The target was a nuclear transport factor 2 family protein from Nocardia.

Target sequence: MSRSGIGSIVCPAGLESHRRFVVSLVSSGTRTVSNETYIGVQRFYAELVRALDNDQFEEAAAMFTENGELSHTPGRPAARTRQGIVDDLIEHSRARRNSGEQRKHWFGHVRLSRVNDTVLAASAYVFVIGTKPGELPRLVVSGILHDVIVEQGDGFLLKSRTVVKDGAQ

Starting minibinder sequence: SSSSDFSEEEIERLEEALTQEILAILSTMIAIIEAMLEDIDAENKEEKKELKKMLKEAKKLSDSGLSFEEFVQSAAEAIQKFLKLIN

The predicted pose of the binder on its target:
Amino acid sequence: MSRSGIGSIVCPAGLESHRRFVVSLVSSGTRTVSNETYIGVQRFYAELVRALDNDQFEEAAAMFTENGELSHTPGRPAARTRQGIVDDLIEHSRARRNSGEQRKHWFGHVRLSRVNDTVLAASAYVFVIGTKPGELPRLVVSGILHDVIVEQGDGFLLKSRTVVKDGAQ
Amino acid sequence: SSSSDFSEEEIERLEEALTQEILAILSTMIAIIEAMLEDIDAENKEEKKELKKMLKEAKKLSDSGLSFEEFVQSAAEAIQKFLKLIN
């Protein structure tokens, strides 16, 4: 005996159809990038995670454009500008720094698409491993990064980063 | 199971997850449009006008009070239009 949520609840089948449609739209707009560009973005990410994991927040923020944006929760205000990003990173790391927890960011399965001559769109899985002194490492963040990257000369800057965390945190 | 009913709580969690995914896509679209506008030739006035219109609509959607169904539909339409423009 099946029951439908008539009048107040979206049916799960309808919800799954919406999700498949949105995912399909996002996937259909990709353009390939050269191997050299892909490797360059990987090197850029390596430098960024080292800055983040070593609490070098001014160095990390300098890897954004001057009017760059960092969002930890879609739909809430992003940190804006390099200084705003520094302030945000300090605040978001306060409890960890107070506890002595070491964190390491891992970006994987990077998908990179070219929008135009200077603009790239990237998505990647993110895992953050947190380890407190004397304790075993644990996964503290799992999610997806959505990055907009601009090319300048032979380098890259983040125009925007939005993090979508898995699960209810 | 593959065909069982979901609780109200499970449905809300699934709707929230999809909303978060769509908002992230809209934020990404907004950032791309802003970057494109910074690069665009002054002589491409029609394209510039269209991008500014899309930017305004995407920002409005991101801060809307629409029902879940209306938000999903409107966001999908905006994303589809944008992908068509940059394709």

Every structure and binding outcome described here came from computational prediction, and none was measured.

The first mutant carried A31T, in helix 1 of the binder, and was a poorer predicted binder than the starting design. A31 had rested against V148 in a strand of the target. Threonine kept that contact, reached the target's K159 and S160, and formed a hydrogen bond with S160. The binder's A35 also came against K159, but the salt bridge between the binder's E34 and that lysine disappeared. The branched side chain may have crowded K159 away from its acidic partner, at a cost the new hydrogen bond did not repay. The starting design remained the baseline.

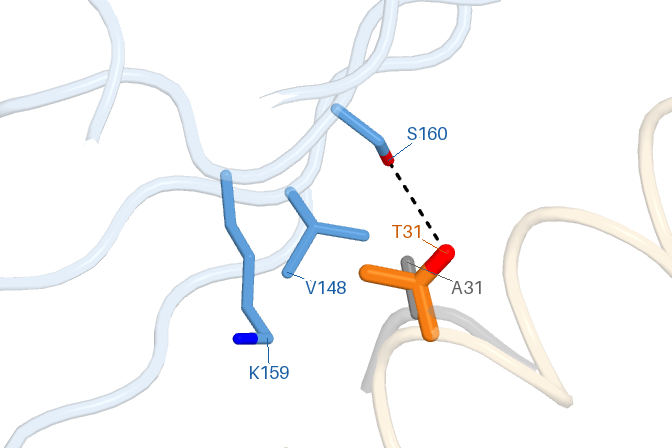
A31T is shown with target residues V148, K159 and S160, with the old side chain in gray, the new one in orange and the target's residues in blue. In every panel, a dashed line is a polar contact in that particular model; some don't hold up in repeat predictions, and the text doesn't count them.

The combination E8L/I22W/A24M/M36Y gave a far poorer predicted binder than the baseline. All four positions lay in helix 1. E8 had no consistent contact with the target, whereas I22, A24 and M36 had touched the target's V22, P74 and V115, respectively. The mutant could not be placed reliably on the target, so there were no new contacts to interpret. Enlarging three interface side chains at once plausibly kept the helix from seating, though no single mutation could be blamed. None was kept.

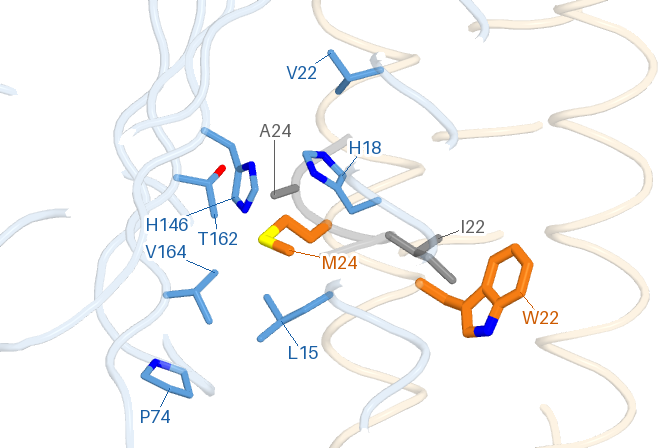
A24M and I22W are shown with target residues L15, H18, V22, P74, H146, T162 and V164.

With E8D/L14A/A31I/A76G, the design became a poorer predicted binder. Binder position 8 stayed out of contact, and A14 still met the target's L15, as leucine had. In helix 3, A76 had lain against the target's F21, while glycine, which has no side chain and tends to destabilize helices, only grazed F21 and L25. I31 touched the target's V148, K159 and S160. The binder's A35 and I86 picked up the target's K159 and T30, respectively, and the salt bridge from binder E34 to K159 was lost again.

Both threonine and isoleucine branch at the beta carbon, and both accompanied the loss of that bridge, suggesting that position 31 had little room for such a shape. The other three mutations could also have contributed here. The baseline was unchanged.

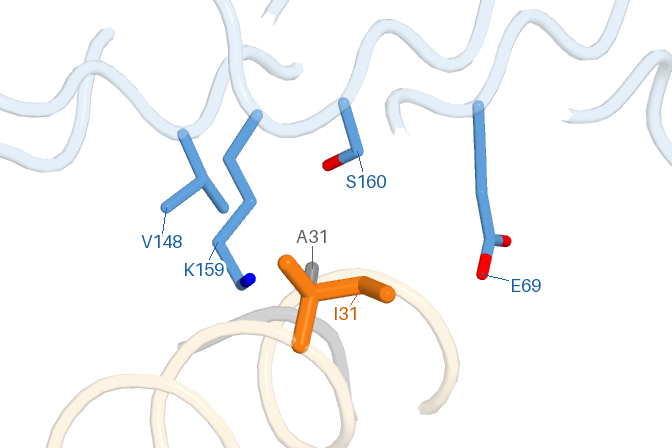
A31I is shown with target residues E69, V148, K159 and S160.

A76K on its own produced a better predicted binder. Lysine at this helix 3 position lay against the target's F21, the same partner alanine had, so the gain was not explained by any new partner. Its long hydrocarbon stem may have covered more of the aromatic ring, and a positive charge can interact favorably with a ring face, but both explanations were inferences. The A76K mutant became the baseline.

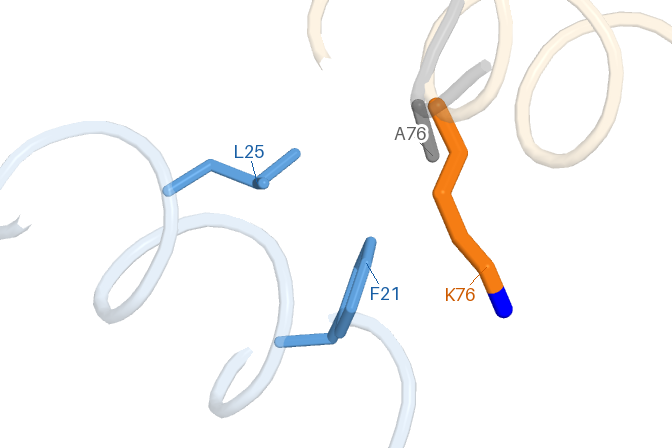
A76K is shown with target residues F21 and L25.

S3F, in the binder's N-terminal loop, made a predicted binder about as good as the new baseline. Serine had only brushed the target's C11, whereas phenylalanine settled against the target's P12 and A13. Aromatic rings often stack well on proline, but this added contact brought no clear benefit, perhaps because ordering a flexible end carries its own cost. The mutation was not adopted.

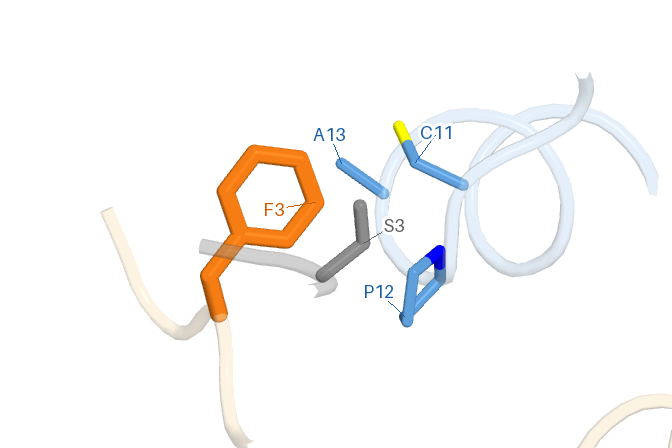
S3F is shown with target residues C11, P12 and A13, with the old binder laid onto the new pose.

The K59Q mutant was neither a better nor a poorer predicted binder. Position 59 sat in helix 2 of the binder, and neither lysine nor glutamine made a lasting contact with the target. Removing a charge away from the interface apparently mattered little, and the baseline kept K59.

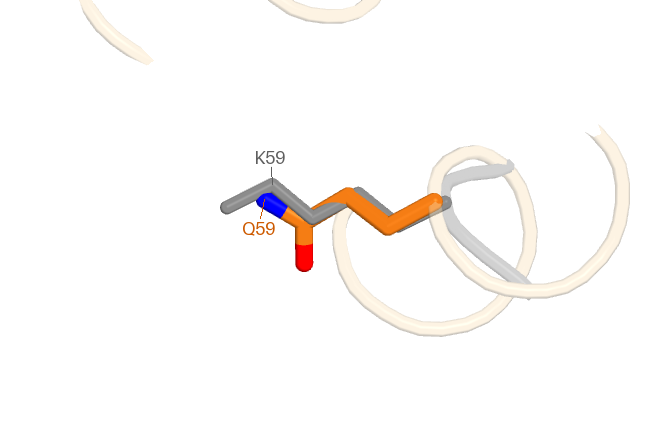
K59Q is shown, with no target residue close enough to be drawn.

Reversing a charge in helix 3 with E69K left predicted binding about where it was. The binder's E69 had formed a hydrogen bond with the target's H18, and lysine found no regular partner in its place. That bond therefore seemed to contribute little, as is common for polar contacts that must compete with water. The baseline retained glutamate.

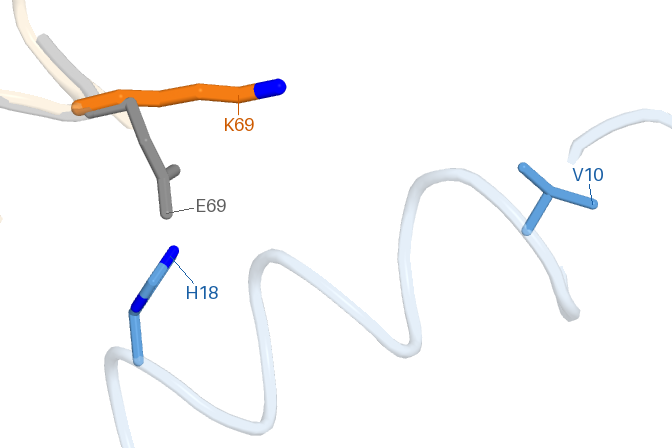
E69K is shown with target residues V10 and H18.

F68M, also in helix 3, yielded a comparable predicted binder. Phenylalanine had leaned on the target's L15, while the more flexible methionine met V10 in a target loop. The hydrogen bond from binder E69 to target H18 was lost, as was a contact between binder Q80 and target F21. One hydrophobic contact may have stood in for another, which suggested that an aromatic ring was not essential here. F68 stayed in the baseline.

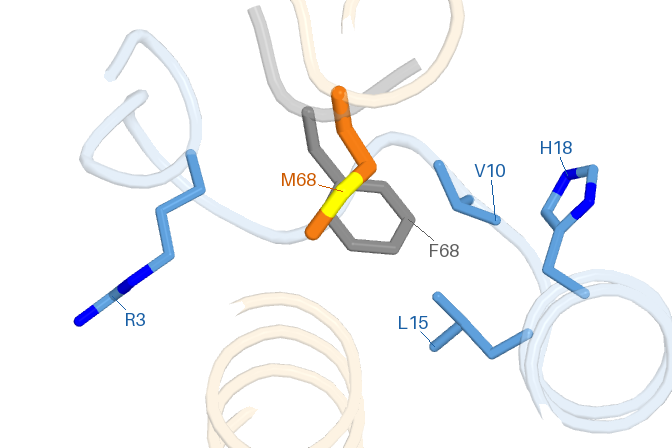
F68M is shown with target residues R3, V10, L15 and H18.

Predicted binding was essentially unchanged by I11L, near the start of helix 1. Isoleucine had touched the target's I9 and P12, and leucine kept only P12. The two side chains share the same size and hydrophobic character, and the contact with I9 appeared dispensable. The mutation was not carried forward.

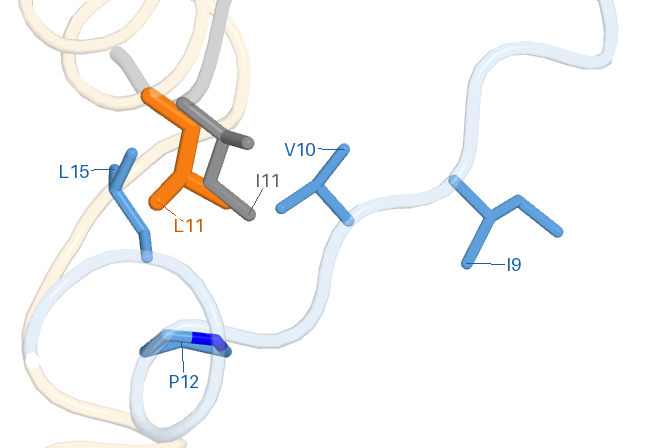
I11L is shown with target residues I9, V10, P12 and L15.

E38D, at the other end of helix 1, resulted in a predicted binder on a par with the baseline. E38 had formed a salt bridge with the target's K159. Aspartate, one methylene shorter, had no persistent target contact, and elsewhere the binder's I11 gained a contact with the target's V10. This bridge seemed expendable, possibly because the binder's E34 offered K159 another acidic partner. The baseline kept E38.

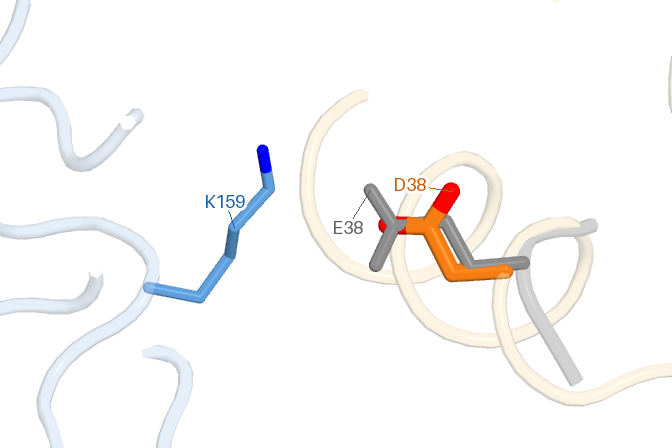
E38D is shown with target residue K159.

The mutant E16D/A24L/A35S/K76R was a much poorer predicted binder. Binder position 16 made no sustained contact with either side chain. A24 had fitted against the target's P74 and H146, whereas leucine met H146 and T162 and left P74. A35 had contacted the target's V119, but the polar serine only skimmed V119, V148, V150 and K159. R76 kept the target's F21 and added hydrogen bonds to its S17 and H18.

The binder as a whole shifted. Its Q20 and L23 both lost the target's P74, its I25 moved from the target's V26 to L25, and its E34 and F68 gained contacts with the target's K159 and H18, respectively. A larger residue at position 24 may have levered helix 1 away from the P74 loop, consistent with the earlier mutant containing A24M. Neither substitution was tested alone, however, and serine beside a valine patch or the new arginine bonds could also have played a part. All four mutations were dropped.

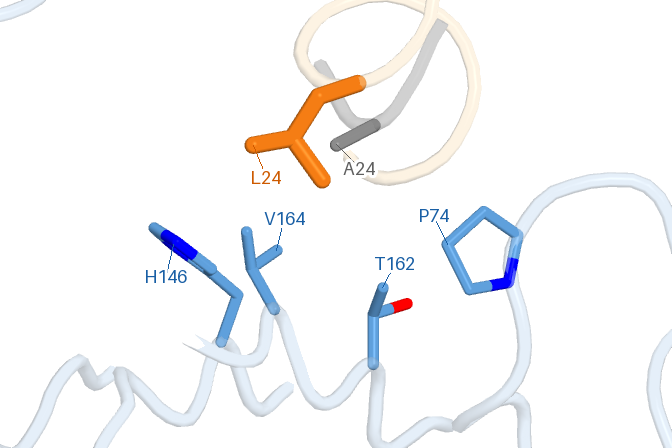
A24L is shown with target residues P74, H146, T162 and V164.

Trimming a helix 3 side chain with Q80A gave a similar predicted binder. Glutamine had lain across the target's F21 and L25, and alanine retained only a faint contact with L25. The binder's K76 and I79 may have covered these two residues well enough without it. Q80 remained in the baseline.

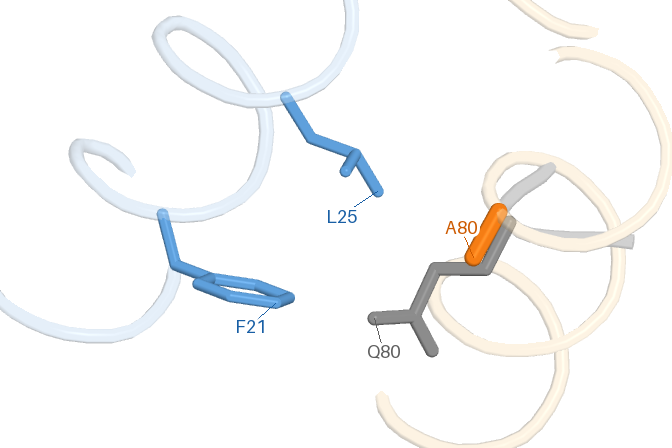
Q80A is shown with target residues F21 and L25.

Together, S3F/F6L/A35V/S62K made a better predicted binder than the baseline. In the N-terminal loop, F3 came against the target's P12 and E16, while position 6 gave up its contact with P12 on becoming leucine. In helix 1, V35 extended alanine's contact with the target's V119 to V150 and K159. In helix 2, S62 had been out of contact, and lysine just reached the target's P74. Elsewhere, binder E21 gained a hydrogen bond to target H146, and binder F68 met target H18. The binder's E15 and I25 lost the target's L15 and V26, respectively, and its D39 no longer hydrogen-bonded to the target's T118.

Valine's fuller fit against a hydrophobic patch was a plausible contributor, but A35V was never isolated. S3F alone had made no clear difference, although it might have acted differently once F6 was replaced. This mutant, which still carried A76K, became the baseline.

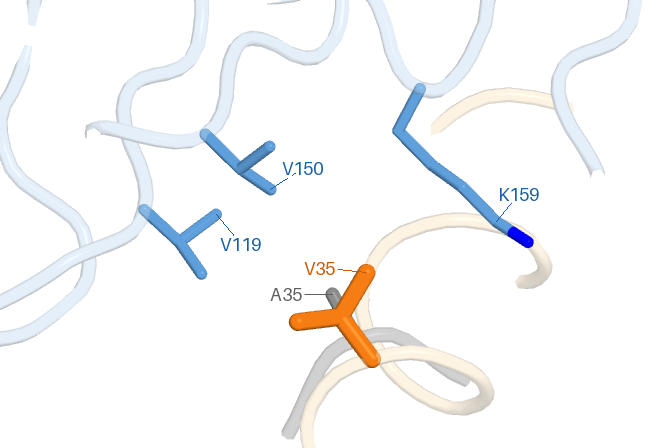
A35V is shown with target residues V119, V150 and K159.

D39E, at the end of helix 1, led to an equivalent predicted binder. Aspartate had been only marginally in contact with the target's T118, and the longer glutamate formed hydrogen bonds to both N116 and T118 in that loop. These bonds at the rim of the interface probably did little more than replace bonds to water. The baseline kept D39.

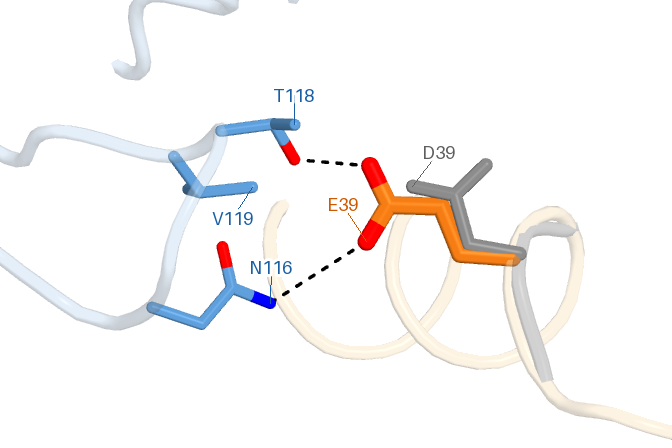
D39E is shown with target residues N116, T118 and V119.

E8R/L18V/F68L/I86M turned the baseline into a markedly poorer predicted binder. Binder position 8 again stayed clear of the target. L18 in helix 1 had spanned the target's H18, R19 and V22, while the shorter valine touched L15 and R19. F68 in helix 3 had covered the target's L15 and H18, whereas leucine contacted L15 and R3 and formed a backbone-to-backbone hydrogen bond with R3. M86 made firmer contact with the target's V115 than isoleucine had.

The binder moved on the target, with its E15 regaining the target's L15 while its L23 lost P74 and its Q80 lost F21. Shrinking two side chains that met the target's H18 may have loosened the fit along that helix. The earlier tolerance of F68M cast some suspicion on L18V, particularly as valine is a weaker helix former, but the mutations were not separated. The baseline stood.

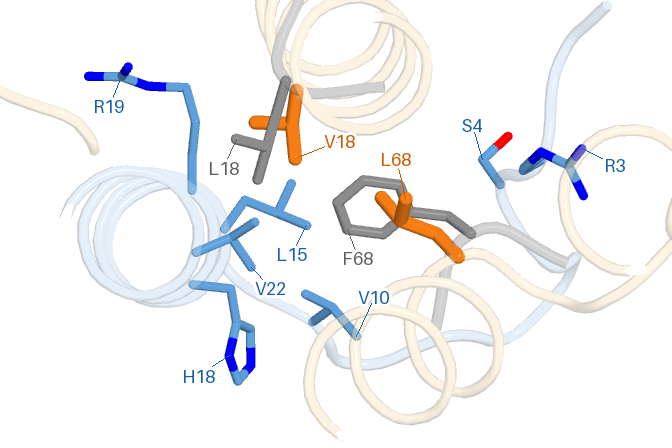
L18V and F68L are shown with target residues R3, S4, V10, L15, H18, R19 and V22.

The best design overall carried S3F/F6L/A35V/S62K/A76K. It was a better predicted binder than the starting design, and its interface was modelled with confidence.

Final sequence: SSFSDLSEEEIERLEEALTQEILAILSTMIAIIEVMLEDIDAENKEEKKELKKMLKEAKKLKDSGLSFEEFVQSAKEAIQKFLKLIN

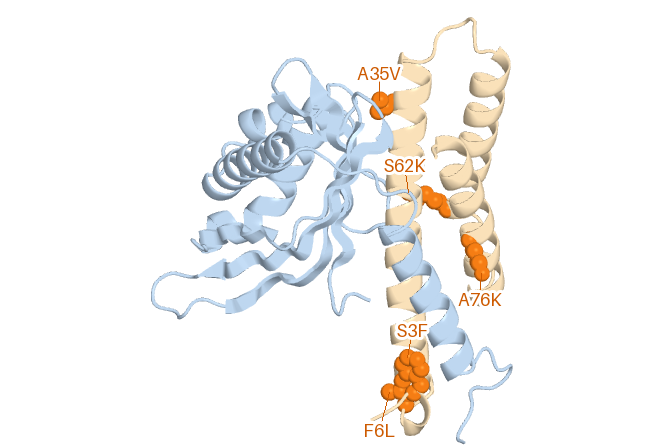
The whole final complex is shown with the target in pale blue, the binder in pale orange and the side chains that differ from the start as orange spheres.

The predictions favored a binder that covered both the target's helix from L15 to L25 and its neighboring strands, largely with hydrophobic side chains. Binder residues L14, L18, I22 and I25 lined that helix from one side, and F68, V72, K76 and I79 from the other. Lysine at position 76, against the target's F21, was the only mutation to improve predicted binding on its own. Over the strands, the favored design had alanine at position 31 beside the target's V148 and K159, isoleucine at 32 against V115 and V148, and valine at 35 against V119 and V150. It also kept the salt bridge from binder E34 to target K159, and held binder Q20, L23 and a small A24 against the target's P74.

The predictions disfavored beta-branched residues at binder position 31. With less certainty, since these came only in combinations, they argued against bulk at 22, 24 and 36, serine at 35, glycine at 76, and shrinking 18 and 68 together. Polar contacts from binder positions 38, 39, 69 and 80 could be added or removed with little predicted effect, so a close fit that preserved the binder's placement appeared to matter more than extra hydrogen bonds.